User: A lysine at a hairpin tip, which normally carries a lipoyl group, is the landmark of this target, the glycine cleavage system H protein from Bacteroidota. How does this antibody Fv meet it?

Target: MELPKDLHYFKEHTWVRIENKTATVGITAFAQKELGEIVYVDLPNVNHNFKQDEVFGSVEAIKTVSDLFMPLSGKIIETNEQLLKEPTLVNSNPFDNGWMVKIEIEDLRETENLLTAEQYAQLNN

Starting antibody: VH: EVQLVQSGAEVKKPGSSVKVSCKASGYTLDDYIDHWVRQAPGQGLEWIGEIYTGDGIAKYNQKFKDRATLTVDKSTSTAYMELSSLRSEDTAVYYCARSPSRRRRSPFPVWGQGTLVTVSS VL: DIQMTQSPSSVSASVGDRVTITCKASQSVSDYLAWYQQKPGKSPKLLIYKVGNLQSGVPSRFSDSGSGTDFTLTISSLQPEDFATYFCQQYYNYPRTFGGGTKVEIK

The predicted pose of the binder on its target:
Amino acid sequence: MELPKDLHYFKEHTWVRIENKTATVGITAFAQKELGEIVYVDLPNVNHNFKQDEVFGSVEAIKTVSDLFMPLSGKIIETNEQLLKEPTLVNSNPFDNGWMVKIEIEDLRETENLLTAEQYAQLNN
Amino acid sequence: EVQLVQSGAEVKKPGSSVKVSCKASGYTLDDYIDHWVRQAPGQGLEWIGEIYTGDGIAKYNQKFKDRATLTVDKSTSTAYMELSSLRSEDTAVYYCARSPSRRRRSPFPVWGQGTLVTVSS
Amino acid sequence: DIQMTQSPSSVSASVGDRVTITCKASQSVSDYLAWYQQKPGKSPKLLIYKVGNLQSGVPSRFSDSGSGTDFTLTISSLQPEDFATYFCQQYYNYPRTFGGGTKVEIK
């Protein structure tokens, strides 16, 4: 399973695309494969603040439920409303159309706690 | 619309046990998590535990783990909470409450009417 | 266990007043906080969950705010039917825990 090398990764199976002071967040292809078919995604309201490693939502699969962990501290500026109608985008396109939230990053120094694709792959073998 | 109807008030002696029932009405296709919460007179709310109706596996507040037993009878849509070794401080109104089973974290949108349990010598 | 501390324990207010109740968690509960209303002799009624999500049938004069450890419930214009005891509850971690309650009395 290929991991985009231009993304950062978090130990709790979230990916991060950093663009200046904003970031897009979703779950990895590994996480969605382990969960199976996603039937519901519980995301926070816009303007709510979360700290790094804090639970910000959950994903519900047919067999199980898993927490979503924030990879960087920040404020929610956008949520993917397509997931309300088509939660399986998380399965079919986890790194693009399956994105979950966009945040305004609170502290860019926290990127030091993120993993490269290689580091993430080594951790989850 | 789901309604939770609990068994009637009980008066018990110290050292005995009580078993409170909570019957659900309405549609029954989904599984739920049933919670038990108590409220001593004039006091706040205390979570006793929860049970998933799908597999009958319960989780308990550690304070009650050795004395409380949660069970479910799916054929009658009835949840039960049994509390043993009763003491006078167990005098309280006991509530059942229900939350959706598909959520890792859910509040309690539906409550039973409560069952007063009085423990006196 | 995550301890939930509510303040004030009681408040006297007039119809039309703005009432604010606070709830403080001993550690972060993220947004997993609920508010309940309880009238004498009745079971609790869910008002708001996951900060900002108003339960169906609850009047819009009820709102909440906060994140992490510090939360508030606001009644923007108190009505006669709003005198009750209000409880916060965290459902972030086990055991689920409640605040001690705030009794709102109509002056």
């Amino acid at each position: 399973m290929e991991l985009p090398k231009d993304l950062h990764y978090f130990k709790e199976h979230t990916w991060v695309r950093i663009e200046n002071k904003t970031a897009t967040v979703g779950i990895t292809a590994f996480a969605q494969k382990e969960l199976g078919e996603i039937v519901y995604v519980d995301l926070p309201n816009v303007n709510h603040n979360f700290k790094q490693d804090e639970v910000f939502g959950s994903v519900e699969a047919i067999k199980t439920v898993s927490d979503l962990f924030m990879p960087l501290s920040g404020k929610i500026i956008e949520t993917n409303e397509q997931l309300l109608k088509e939660p399986t985008l998380v399965n079919s396109n986890p790194f693009d159309n399956g994105w979950m939230v966009k945040i305004e990053i609170e502290d860019l120094r926290e990127t030091e706690n993120l993993l490269t694709a290689e580091q993430y792959a080594q951790l989850n073998n | 619309e789901v309604q939770l109807v609990q068994s009637g008030a009980e008066v018990k002696k110290p050292g005995s046990s009580v078993k409170v029932s909570c019957k659900a009405s309405g549609y029954t296709l989904d599984d739920y998590i049933d919670h038990w919460v108590r409220q001593a007179p004039g006091q706040g709310l205390e979570w006793i535990g929860e049970i998933y109706t799908g597999d009958g596996i319960a989780k308990y507040n550690q304070k009650f783990k050795d004395r409380a037993t949660l069970t479910v009878d799916k054929s009658t849509s009835t949840a039960y909470m049994e509390l043993s070794s009763l003491r006078s401080e167990d005098t309280a109104v006991y509530y059942c409450a229900r939350s959706p089973s598909r959520r890792r974290r859910s509040p309690f949108p539906v409550w039973g009417q409560g069952t007063l349990v009085t423990v006196s010598s | 266990d995550i301890q939930m501390t509510q303040s004030p324990s009681s408040v006297s207010a007039s119809v039309g007043d703005r009432v604010t109740i606070t709830c403080k968690a001993s550690q972060s509960v993220s947004d997993y906080l609920a508010w309940y209303q309880q009238k004498p002799g009745k079971s609790p009624k869910l008002l708001i969950y996951k900060v900002g999500n108003l339960q169906s049938g609850v009047p819009s004069r009820f709102s909440d705010s906060g994140s992490g450890t510090d939360f508030t419930l606001t009644i923007s214009s108190l009505q006669p039917e709003d005198f009750a005891t209000y409880f916060c509850q965290q459902y972030y971690n086990y055991p689920r825990t409640f605040g001690g309650g705030t009794k709102v009395e109509i002056k």

Model: All structures and scored outcomes here are computed, with no experiment to confirm them. Numbering is sequential along each chain.

Heavy-chain Arg103 engages target Tyr40 and Glu60, while heavy-chain Arg104 and Arg105 form salt bridges with target Asp67. The light-chain loops cover target Asp42, Asn45, His48, Phe50, Glu54 and Val55. Each mutant is compared with the parent, the best design so far.

User: What does heavy-chain R103E with light-chain Y92L do?

Model: This mutant is far inferior by the score, and cannot be placed reliably on the target. Heavy-chain Arg103 pairs with target Glu60, so glutamate plausibly brings repulsion. Light-chain Tyr92, which rests against target Val55, changes too, so neither replacement takes the blame alone.

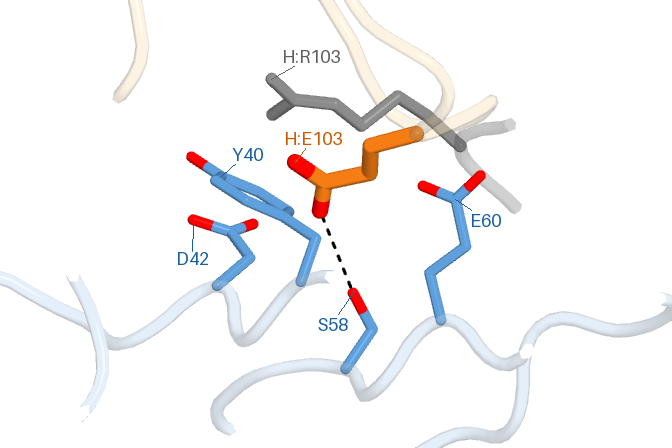
Heavy-chain R103E is shown with the old side chain gray, the new one orange, and target Tyr40, Asp42, Ser58 and Glu60 blue. The close-ups each come from a single predicted structure, whose polar contacts are dashed; some don't hold up in repeat predictions, and the text doesn't count them.

User: And light-chain D31I?

Model: It is far superior by the score and becomes the parent. Aspartate in this CDR-L1 position hydrogen-bonds to target His48 and lies against His48 and Phe50. Isoleucine gives up the bond but contacts both rings plus target Pro44, suggesting that this patch prefers a nonpolar partner. Nearby, light-chain Val51 switches its backbone hydrogen bond from target Asn45 to His48, and light-chain Asn53 picks up Asn45.

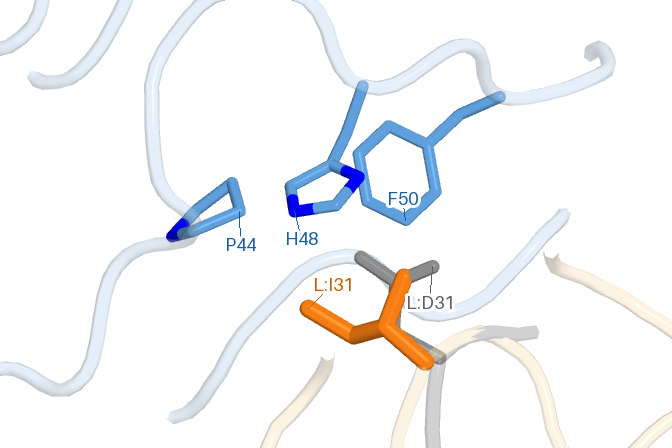
Light-chain D31I is shown with target Pro44, His48 and Phe50.

User: What about heavy-chain R104Q?

Model: The score is essentially unchanged, so the parent stays. Glutamine in CDR-H3 still touches target Val65 but loses arginine's salt bridge to Asp67 and backbone hydrogen bond to Glu60. The positive charge seems dispensable here.

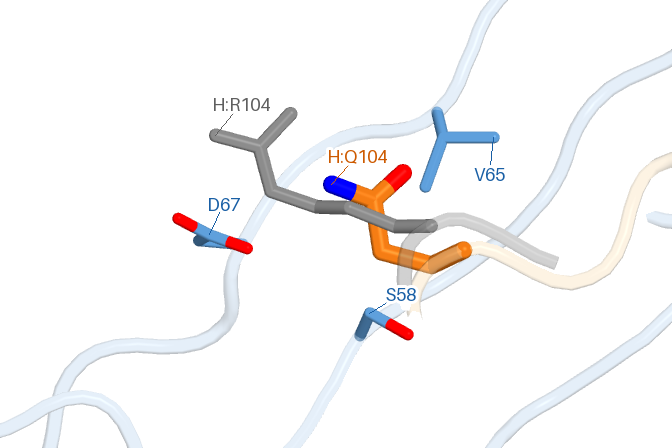
Heavy-chain R104Q appears beside target Ser58, Val65 and Asp67.

User: How do light-chain V51H and Y92W fare together?

Model: By the score they are far inferior, with no dependable binding arrangement. In the parent, light-chain Val51 sits against target His48, and light-chain Tyr92 against target Val55. Either larger side chain might crowd its site, but their effects cannot be separated.

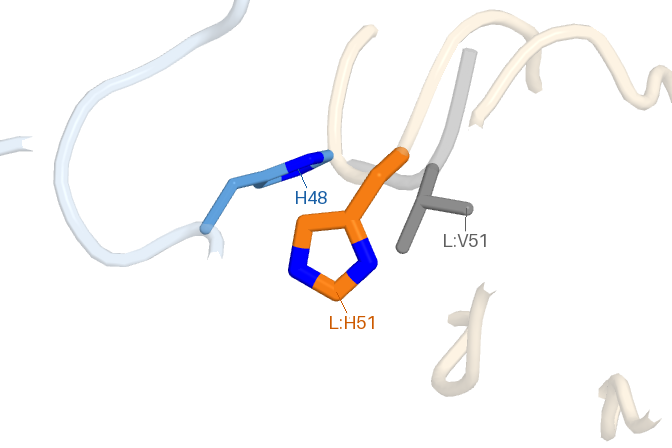
Light-chain V51H is shown with target His48.

User: What happens with heavy-chain I57E?

Model: It scores about level with the parent and is not kept. Neither side chain at this CDR-H2 position makes lasting contact with the target, which probably explains the indifference.

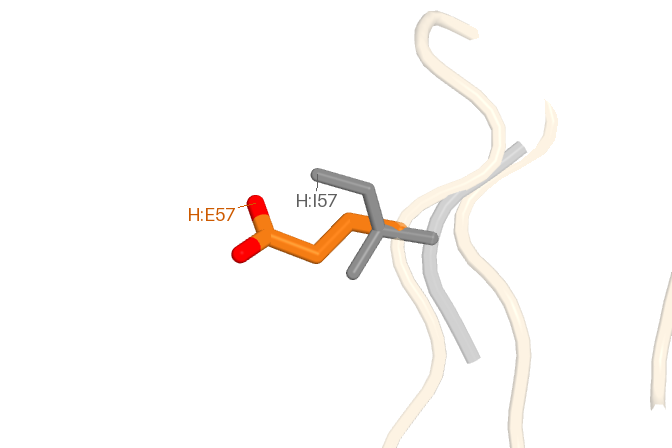
Heavy-chain I57E is shown, with no target residue near enough to draw.

User: And light-chain Y92E?

Model: That replacement is far inferior by the score, and the antibody's placement becomes uncertain. CDR-L3 loses the ring lying against target Val55, and a carboxylate is probably a poor substitute beside a nonpolar residue on an acidic surface.

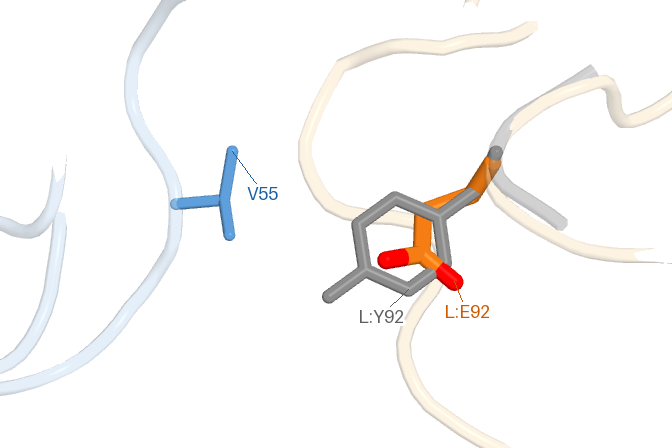
Light-chain Y92E appears beside target Val55.

User: What about light-chain S30I with Y32K?

Model: The pair comes out far inferior by the score, without a trustworthy pose. In the parent, light-chain Ser30 hydrogen-bonds to the backbone of target Val55, and light-chain Tyr32 grazes target Asp42, Val55, Phe56 and Gly57. Losing the serine hydroxyl, the tyrosine ring or both could be responsible.

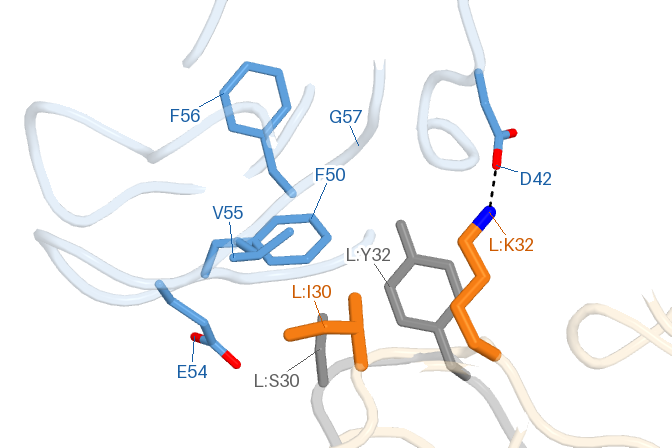
Light-chain S30I and Y32K are shown with target Asp42, Phe50, Glu54, Val55, Phe56 and Gly57.

User: And heavy-chain D31F with D55R?

Model: The score marks this mutant far inferior. Neither position, in CDR-H1 and CDR-H2 respectively, touches the target consistently before or after, so the contacts do not explain the drop.

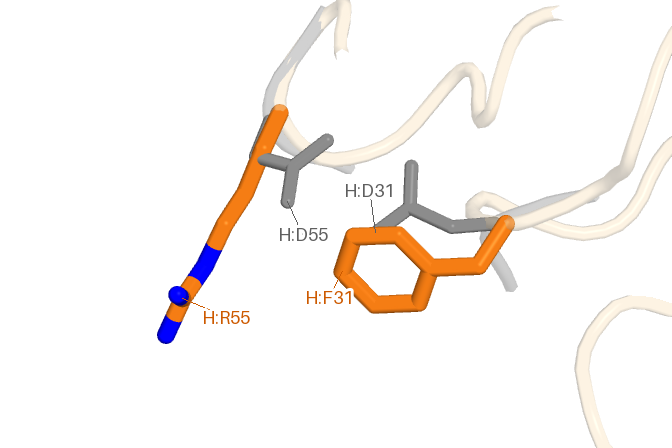
Heavy-chain D31F and D55R are shown, with no target residue close enough to include.

User: What does light-chain Y92N do?

Model: It is far inferior by the score. Asparagine loses tyrosine's contact with target Val55, and the bond from light-chain Asn53 to target Asn45 also disappears. Since a neutral residue suffers as glutamate does, the missing tyrosine probably matters beyond any charge effect.

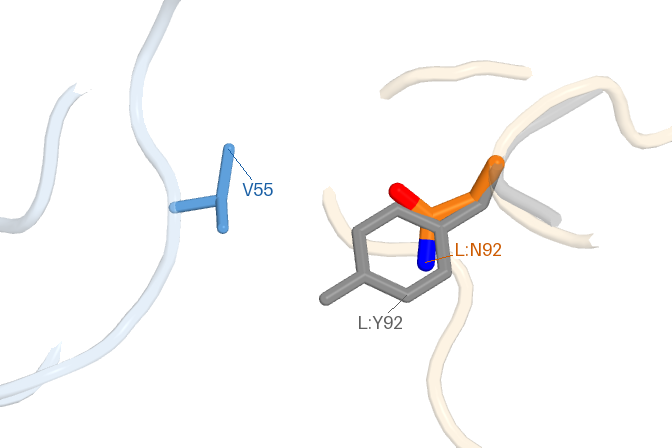
Light-chain Y92N is shown with target Val55.

User: How about light-chain Y32L?

Model: Leucine is inferior by the score. Of tyrosine's glancing contacts, only the one with target Asp42 survives. Elsewhere, heavy-chain Arg104 loses its salt bridge to target Asp67, and light-chain Tyr92 leaves target Val55 to bond with Asp67. The shorter side chain may support the surrounding interface less well.

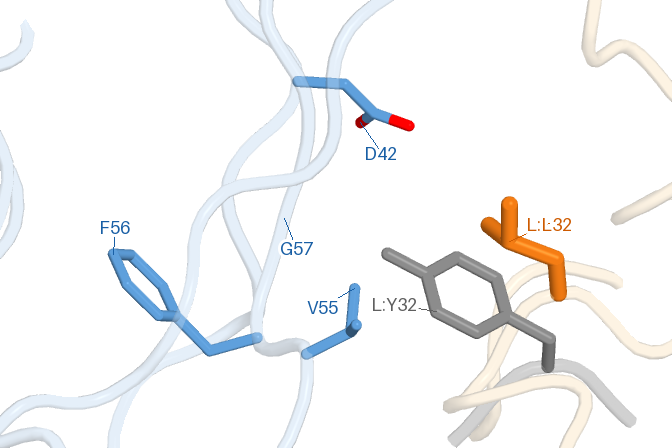
Light-chain Y32L appears with target Asp42, Val55, Phe56 and Gly57.

User: And light-chain S28N with Y32N?

Model: Together they are far inferior by the score. Light-chain Asn28 turns a faint contact with target Glu54 into a hydrogen bond, but light-chain Asn32 no longer reaches the target reliably. Given the leucine result, losing tyrosine is the likelier cause, though this pair cannot prove it.

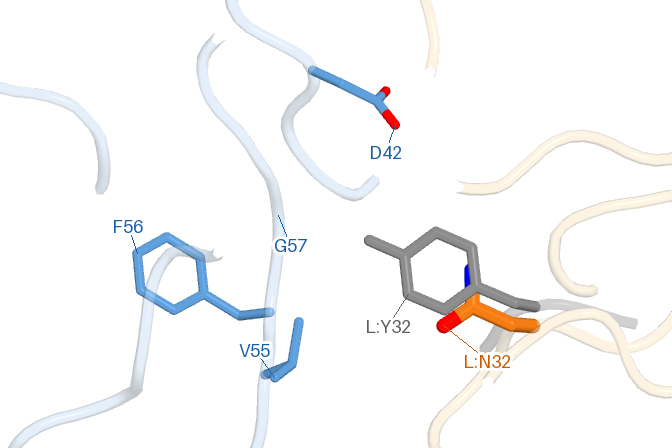
Light-chain Y32N is shown with target Asp42, Val55, Phe56 and Gly57.

User: What about heavy-chain G54D with R104Q?

Model: This mutant is superior by the score, and both replacements pass into the new parent. The pose shifts: heavy-chain Asp54, where glycine has no stable contact, forms a salt bridge with target Lys63, the hairpin lysine, as does heavy-chain Asp55. Heavy-chain Gln104 leaves target Val65 and Asp67 to lie against Lys63 and bond to its backbone. R104Q alone is neutral, so the gain seems to need G54D, by itself or in combination.

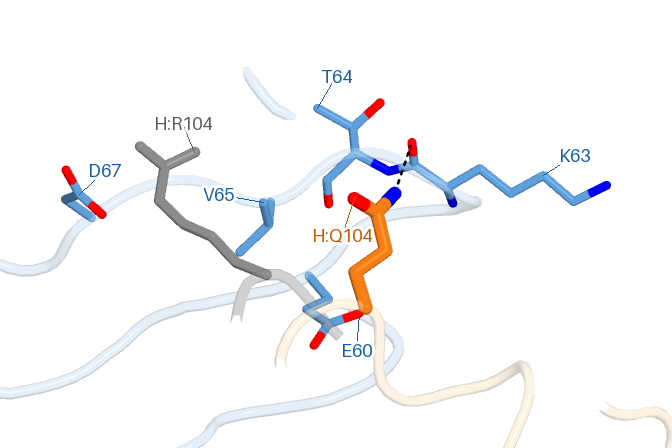
Heavy-chain R104Q appears with target Glu60, Lys63, Thr64, Val65 and Asp67.

User: How does heavy-chain Q104Y with light-chain V51Y fare?

Model: By the score, it is inferior. Heavy-chain Tyr104 trades glutamine's contacts with target Lys63 for Val65, while light-chain Tyr51 keeps valine's contacts with target His48. The contacts do not reveal which replacement carries the cost.

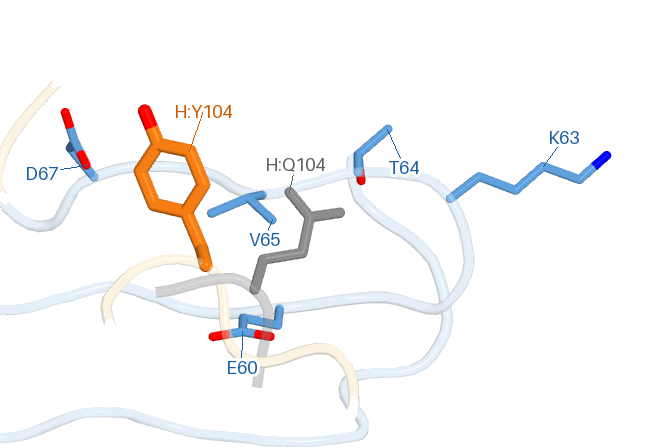
Heavy-chain Q104Y is shown with target Glu60, Lys63, Thr64, Val65 and Asp67.

User: And heavy-chain Q104F?

Model: Phenylalanine is superior by the score and is carried forward. It keeps the backbone hydrogen bond to target Glu60 and spreads across Glu60, Lys63, Thr64 and Val65. Glutamine's bond to Lys63 goes, along with the salt bridges from heavy-chain Asp54 and Asp55, so broad packing on the hairpin appears to outweigh them.

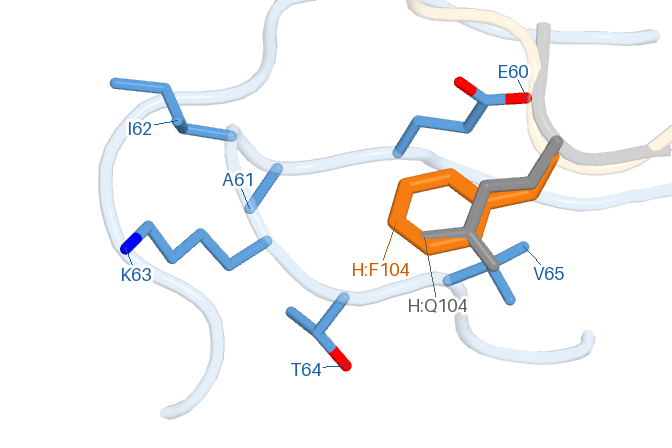
Heavy-chain Q104F appears with target Glu60, Ala61, Ile62, Lys63, Thr64 and Val65.

User: What does light-chain Y32H do?

Model: The result is far inferior by the score. In this parent, light-chain Tyr32 hydrogen-bonds to target Asp42 and Ser58, whereas histidine only brushes Asp42. Its smaller ring probably cannot match the reach of tyrosine's hydroxyl.

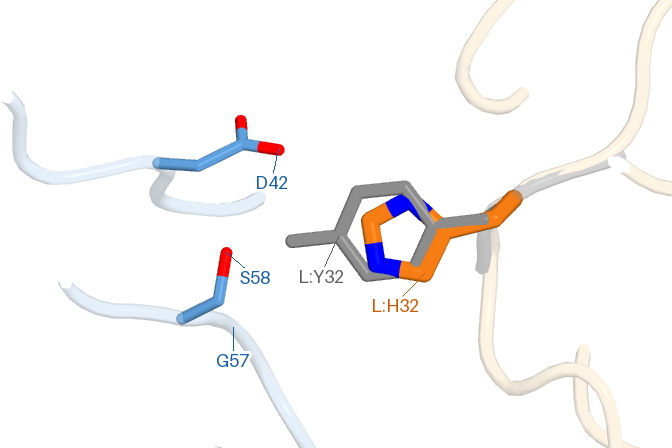
Light-chain Y32H is shown with target Asp42, Gly57 and Ser58.

User: Which design is best overall?

Model: The one carrying light-chain D31I with heavy-chain G54D and R104F. It is far superior to the start by the score, and its interface is predicted with confidence.

Its sequence: VH: EVQLVQSGAEVKKPGSSVKVSCKASGYTLDDYIDHWVRQAPGQGLEWIGEIYTDDGIAKYNQKFKDRATLTVDKSTSTAYMELSSLRSEDTAVYYCARSPSRRFRSPFPVWGQGTLVTVSS VL: DIQMTQSPSSVSASVGDRVTITCKASQSVSIYLAWYQQKPGKSPKLLIYKVGNLQSGVPSRFSDSGSGTDFTLTISSLQPEDFATYFCQQYYNYPRTFGGGTKVEIK

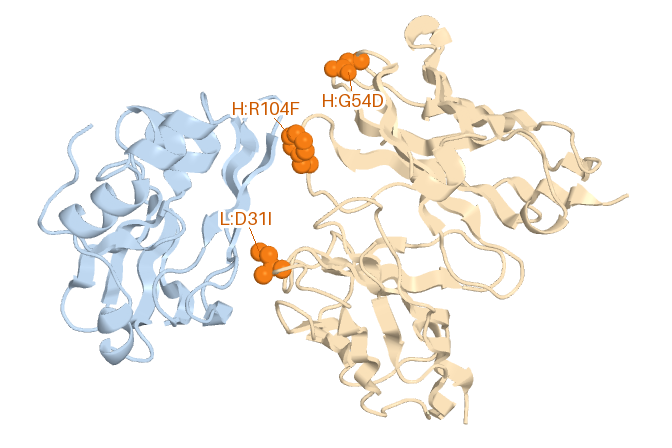
The whole complex is shown with the target pale blue, the binder pale orange, and side chains that differ from the start as orange spheres.

User: So what does this target want from a binder?

Model: The predictions favor nonpolar packing at two sites: light-chain Ile31 on target Pro44 and Phe50, and heavy-chain Phe104 across the hairpin around target Lys63. They also favor keeping tyrosines and positive charges opposite the target's aspartates, with light-chain Tyr32 and Lys50 at Asp42, and light-chain Tyr92 and heavy-chain Arg105 at Asp67. Heavy-chain Asp54 remains, though its salt bridge does not.

Heavy-chain Arg103 on target Tyr40 looks worth keeping, as do the compact light-chain Ser30 and Val51 at target Val55 and His48, although these are only replaced in pairs. The clearest thing to avoid is replacing light-chain Tyr32 or Tyr92, since every mutant that does so is predicted to bind less well.